Biochemist: The binder covers a patch around the active-site loop of an alphaproteobacterial glutaredoxin.

Target: MAKIEMYYSEWCGFCHRARALLEAKGAQWTGHDVDTVAAARQEMIGRGGGRTVPQIFVDGAPIGGCAELFALEAEGRLDAMLGLAPGDAPDDAPDGAEGSGSTDDAGGSTEDAGG

Starting binder: GVSLKDFTRRMKRKLRAAGEDKFTVYSVEKIAKKYKKINGGNPQASLEKMFKALATQAKDQPELGVQLRIMQEVLRELMKENPDFEIDMDKYLN

The predicted pose of the binder on its target:
Amino acid sequence: MAKIEMYYSEWCGFCHRARALLEAKGAQWTGHDVDTVAAARQEMIGRGGGRTVPQIFVDGAPIGGCAELFALEAEGRLDAMLGLAPGDAPDDAPDGAEGSGSTDDAGGSTEDAGG
Amino acid sequence: GVSLKDFTRRMKRKLRAAGEDKFTVYSVEKIAKKYKKINGGNPQASLEKMFKALATQAKDQPELGVQLRIMQEVLRELMKENPDFEIDMDKYLN
Repeated sequence: MAKIEMYYSEWCGFCHRARALLEAKGAQWTGHDVDTVAAARQEMIGRGGGRTVPQIFVDGAPIGGCAELFALEAEGRLDAMLGLAPGDAPDDAPDGAEGSGSTDDAGGSTEDAGG
Repeated sequence: GVSLKDFTRRMKRKLRAAGEDKFTVYSVEKIAKKYKKINGGNPQASLEKMFKALATQAKDQPELGVQLRIMQEVLRELMKENPDFEIDMDKYLN
């Protein structure tokens, strides 16, 4: 199984949506709350994933945010990316139920932290 | 005084009226609950830290602009109604 991390904010609806998809897959992941853990936001930016939440890392590599997660699901590649075996998640469940995910993750670079 | 319950109720009402989806409306309740836990139930400290977090994240994420504008509106209402409650919102917006 892959090591999954998500940087998130409770303010962000896309973070809740990404969480729901990971939960539907039965994936386990470590969350880093960027609102309440001061170092988490700087860690997210420094790891090269971008400045927006959610940011998802798999085995240390950034895979993007909510839009990218749902794009992988729509392509049928998310299970393999997460290292899910057939016994870890339903074989035929959610892949065919939805079309391409529609998200407006407008993540972009801004100034460094500080404020 | 000011309460997180009243703040949350006003926020959710205004977000729903603005047509925001349930993930966005739900976010208010979750974050209020989180900050209440962190600050021992102190509404002044909780609301100020919640606003700081939202303002910080909204700099990078345009979709949070709706929550930011609505939170400013709710905080202004609460400050008008509660003379003992004051947050310098401009401190966090620059």

Structural biologist: That patch includes the target's W11, the acidic E10, D33 and D35, and several arginines. Every structure and binding effect here is computed, not measured.

Biochemist: Replacements are always in the binder, each variant judged against the incumbent, the best design so far. E63, in helix 4, rests against target F14. Could E63→K tighten the hold?

Structural biologist: No, the predicted hold is looser. Lysine still meets F14, so the reversed charge may be responsible.

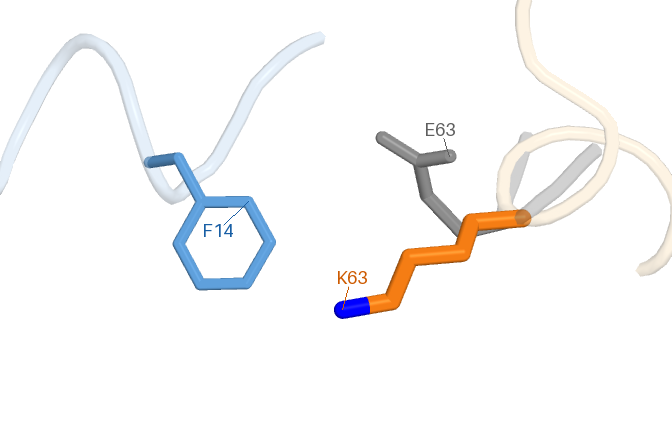
E63→K beside target F14, with old side chains gray, new ones orange and target residues blue. The close-ups each come from a single predicted structure, whose polar contacts are dashed; the text goes by what most predictions agree on, which may be fewer bonds.

Biochemist: In helix 2, S27 touches target W11, while Y35 contacts target T36 and hydrogen-bonds to D35's backbone. How would you classify S27→N + Y35→K?

Structural biologist: Predicted binding is greatly decreased, with no reliable placement. Crowding W11 or losing the tyrosine could each explain it.

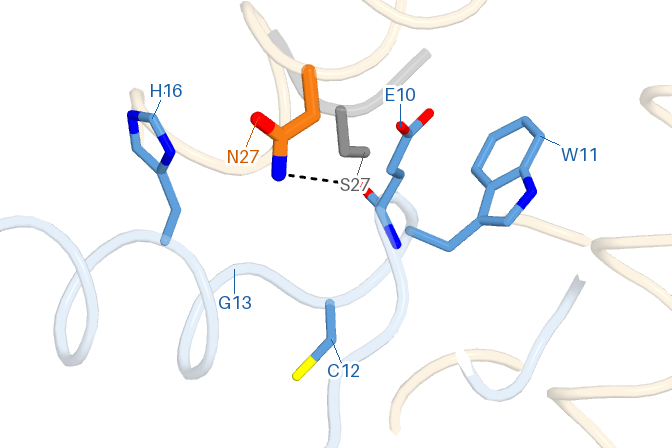
S27→N near target W11 and H16.

Biochemist: Loop residue Q61 lies against target T52 and V53, hydrogen-bonding to V53's backbone. What's the verdict on Q61→K?

Structural biologist: Unfavorable: much weaker predicted binding and no dependable pose. A charged amine probably substitutes poorly for the neutral amide.

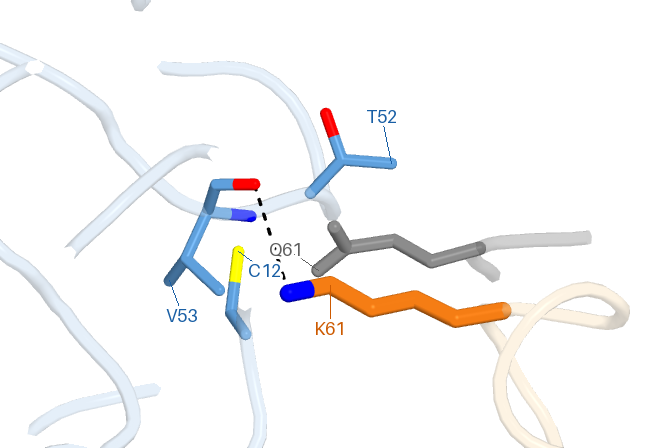
Q61→K near target T52 and V53.

Biochemist: K30 contacts target E10 and H16, E63 meets F14, and L64 grazes W11 and C12. Should K30→L + E63→S + L64→V worry me?

Structural biologist: Yes, binding is predicted to worsen. The pose is uncertain, and no single replacement can be blamed.

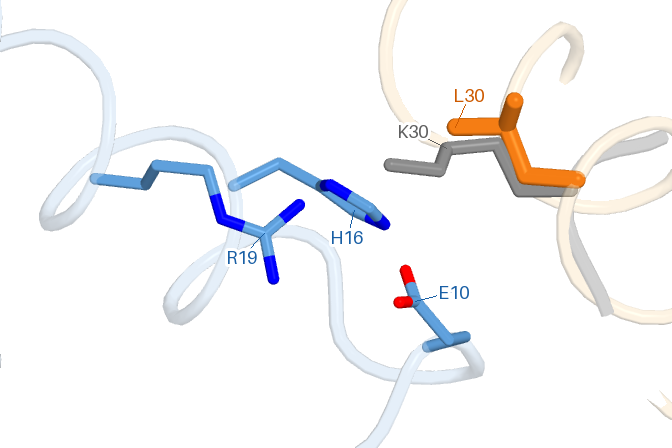
K30→L near target E10, H16 and R19.

Biochemist: Back at Q61, which bonds to target V53, what would you expect from Q61→I?

Structural biologist: Probably far weaker binding, without a trustworthy pose. Isoleucine's side chain cannot hydrogen-bond, which again suggests the amide matters.

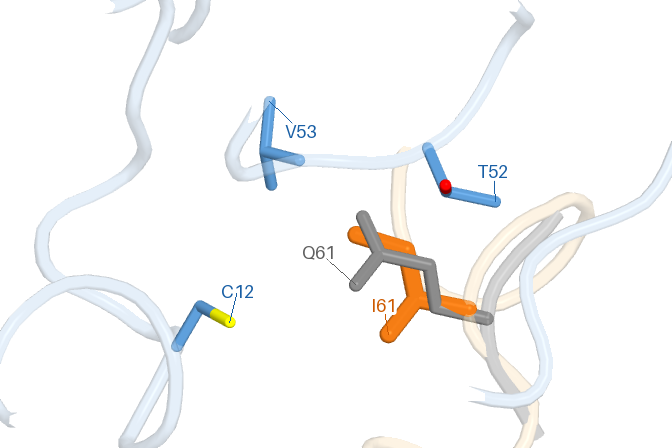
Q61→I near target T52 and V53.

Biochemist: I38, in helix 2, leans on target T36. What does I38→V do to affinity?

Structural biologist: It lowers predicted affinity. Valine seems too short to reach T36, and binder K34 loses its salt bridge to target E10.

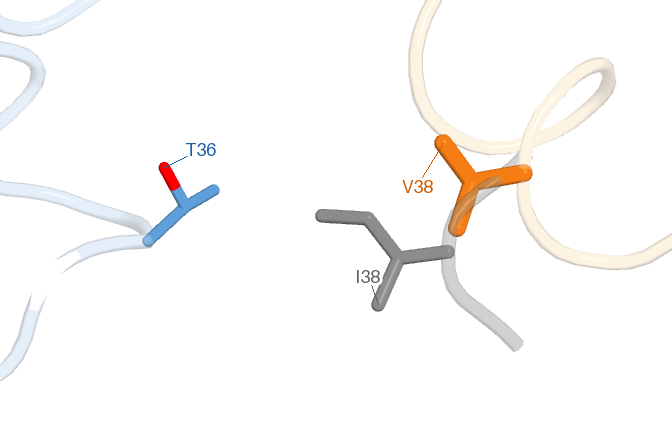
I38→V beside target T36.

Biochemist: M50, in helix 3, sits against target W11. Could M50→Y tighten the hold?

Structural biologist: No, the modelled hold loosens. The binder sits differently, with tyrosine making no lasting contact. Its rigid ring may not fit where flexible methionine does.

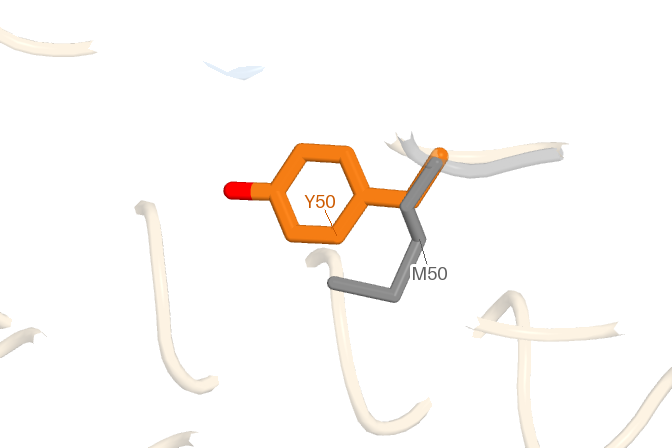
M50→Y in the binder.

Biochemist: V28, in helix 2, only brushes target W11. How would you classify V28→T?

Structural biologist: Essentially unchanged in the prediction. Threonine keeps that light touch, probably because it shares valine's shape.

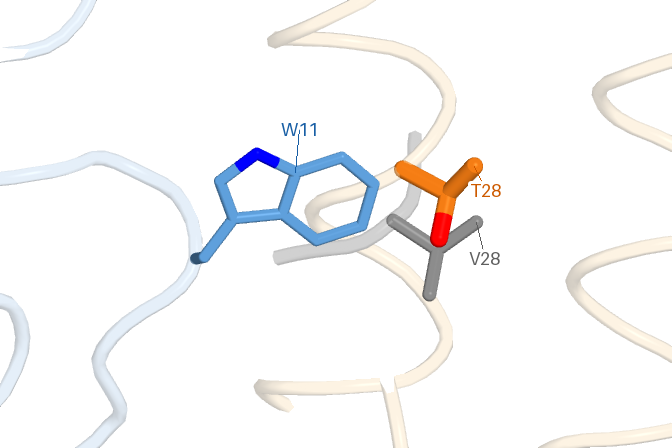
V28→T beside target W11.

Biochemist: K34 forms salt bridges with target E10 and D33 and touches T36. Your verdict on K34→H?

Structural biologist: Unfavorable: weaker computed binding. Histidine only skims those residues. Shorter and mostly neutral, it presumably cannot serve this acidic patch.

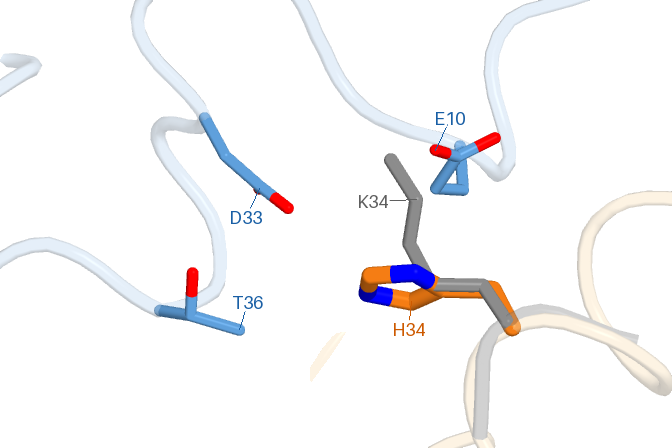
K34→H near target E10, D33 and T36.

Biochemist: V28 again, at the edge of target W11. Is V28→E cause for concern?

Structural biologist: Yes, predicted binding worsens, with no settled pose. A longer, charged side chain may disturb the packing around W11.

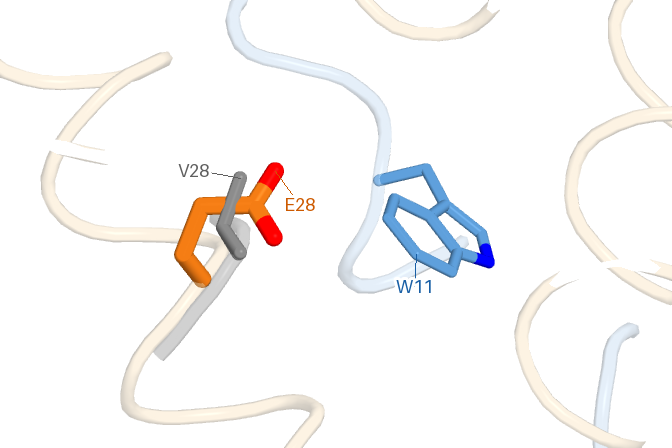
V28→E beside target W11.

Biochemist: L54 presses against target W11, Q67 hydrogen-bonds to its backbone, and terminal N94 has no steady partner. What do you expect from L54→E + Q67→M + N94→H?

Structural biologist: Probably weaker binding, and the placement is doubtful. Putting charge against the ring or removing the hydrogen bond could each hurt.

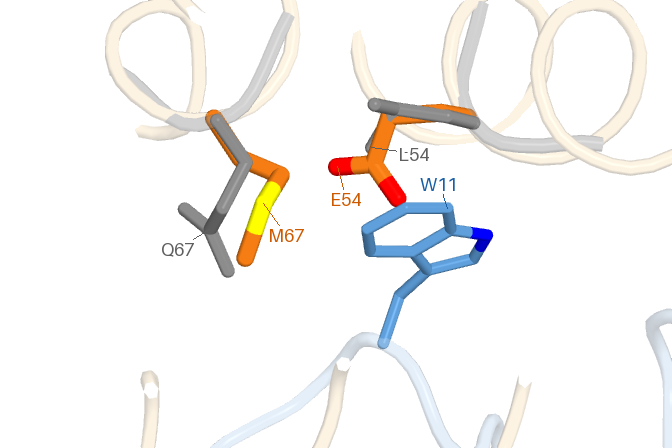
L54→E + Q67→M around target W11.

Biochemist: D60, in helix 3, forms a salt bridge with target R41 and touches R51; L64 grazes W11 and C12. What does D60→E + L64→R do?

Structural biologist: It sharply lowers predicted affinity, leaving no credible pose. Glutamate preserves the charge, so I suspect the bulky arginine, though it isn't isolated.

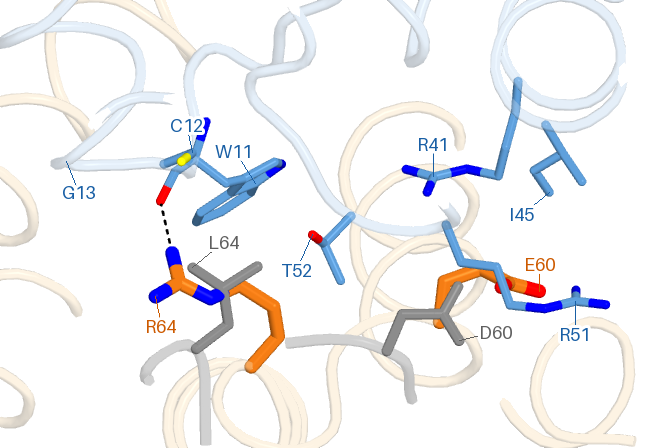
D60→E + L64→R near target W11, C12, R41 and R51.

Biochemist: K30 touches target E10 and H16, near the like-charged R19. Could K30→E tighten the hold?

Structural biologist: No, the predicted hold stays similar. Glutamate makes no steady contact; perhaps relief from R19's repulsion offsets the lost packing.

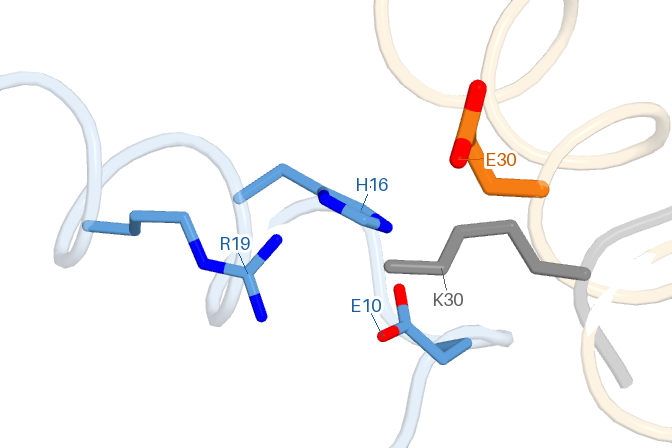
K30→E near target E10, H16 and R19.

Biochemist: D60 pairs with target R41, E63 meets F14, and L64 skims W11 and C12. How would you classify D60→L + E63→S + L64→D?

Structural biologist: Predicted binding is increased, making this the incumbent. L60 lies against R41, S63 hardly reaches F14, and D64 hydrogen-bonds to target G13's backbone. That bond may help, but credit can't be divided. The R41 salt bridge appears dispensable.

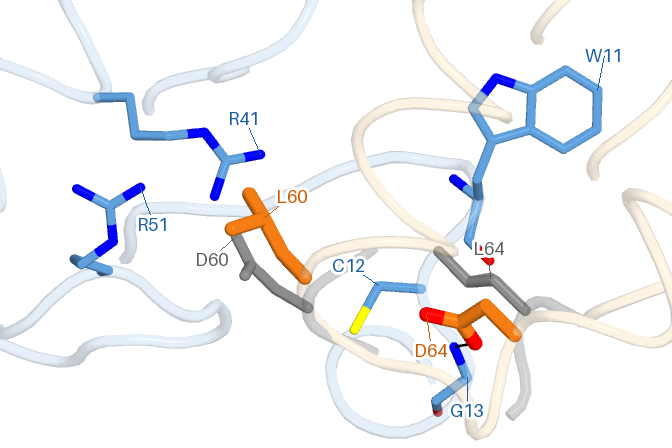
D60→L + L64→D near target G13, R41 and R51.

Biochemist: D64 now bonds to target G13's backbone, and Q67 to W11's. What's the verdict on D64→M + Q67→Y?

Structural biologist: Unfavorable: far weaker predicted binding, with no convincing pose. Both polar groups give way to larger, greasier ones, probably sacrificing those bonds.

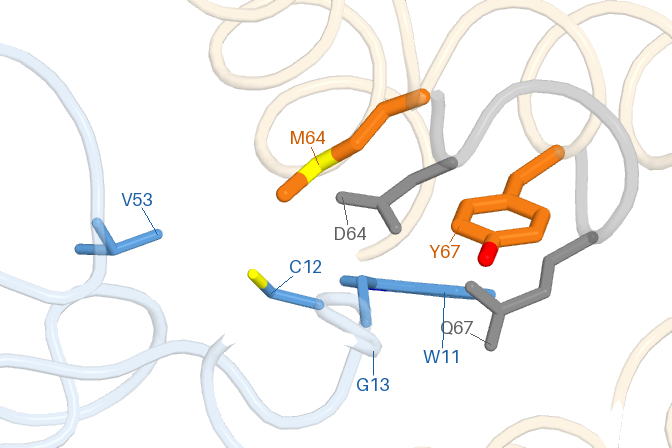
D64→M + Q67→Y near target W11 and G13.

Biochemist: L60 contacts target R41, and D64 bonds to G13. Should L60→Y + D64→Q worry me?

Structural biologist: No, predicted binding improves, and this becomes the incumbent. Y60 touches both R41 and R51 of the target, while Q64 hydrogen-bonds to W11's backbone. Aromatic rings suit arginines, but either replacement could drive the gain.

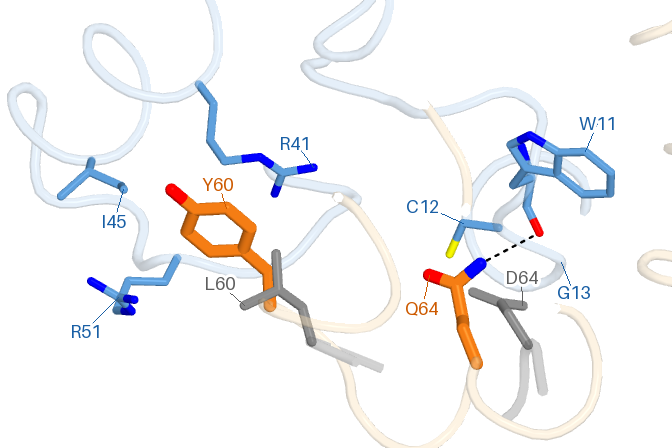
L60→Y + D64→Q near target W11, R41 and R51.

Biochemist: I31, in helix 2, nestles against target E10 and W11. What would you expect from I31→V?

Structural biologist: Probably much stronger binding, so it is carried forward. Valine keeps both contacts as the pose shifts: binder S27 gains a hydrogen bond to W11's backbone and Y26 reaches target H16, although K34 loses its E10 salt bridge. Shedding a methyl group may let the helix seat better.

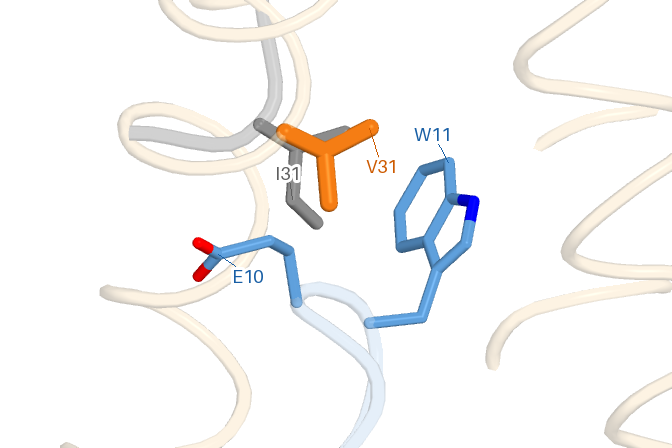
I31→V beside target E10 and W11.

Biochemist: Which design comes out best?

Structural biologist: That one, carrying I31→V + D60→Y + E63→S + L64→Q. Its interface is confidently modelled and its predicted binding far exceeds the start's.

Final binder: GVSLKDFTRRMKRKLRAAGEDKFTVYSVEKVAKKYKKINGGNPQASLEKMFKALATQAKYQPSQGVQLRIMQEVLRELMKENPDFEIDMDKYLN

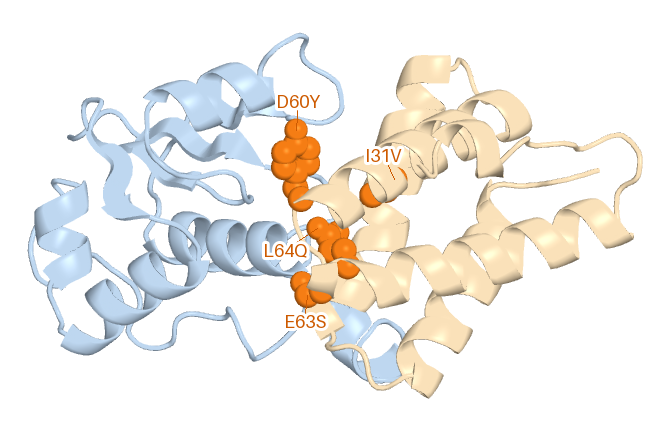
The final complex, with target pale blue, binder pale orange and changed side chains as orange spheres.

Biochemist: So what does this target want?

Structural biologist: The predictions favor enclosing target W11 with nonpolar binder residues: M11, M50, L54, M71 and a compact V31. Its backbone takes hydrogen bonds from small or amide side chains, namely S27, Q64 and Q67. Around that center, they favor binder Q61 for target V53's backbone, K34 for the acidic patch at D33, and Y60 against R41 and R51, though support for Y60 and Q64 comes jointly.

They disfavor lysine or isoleucine at binder position 61, histidine at 34, tyrosine at 50, glutamate at 28, lysine at 63 and shortening I38. Threonine at 28 and glutamate at 30 appear tolerated.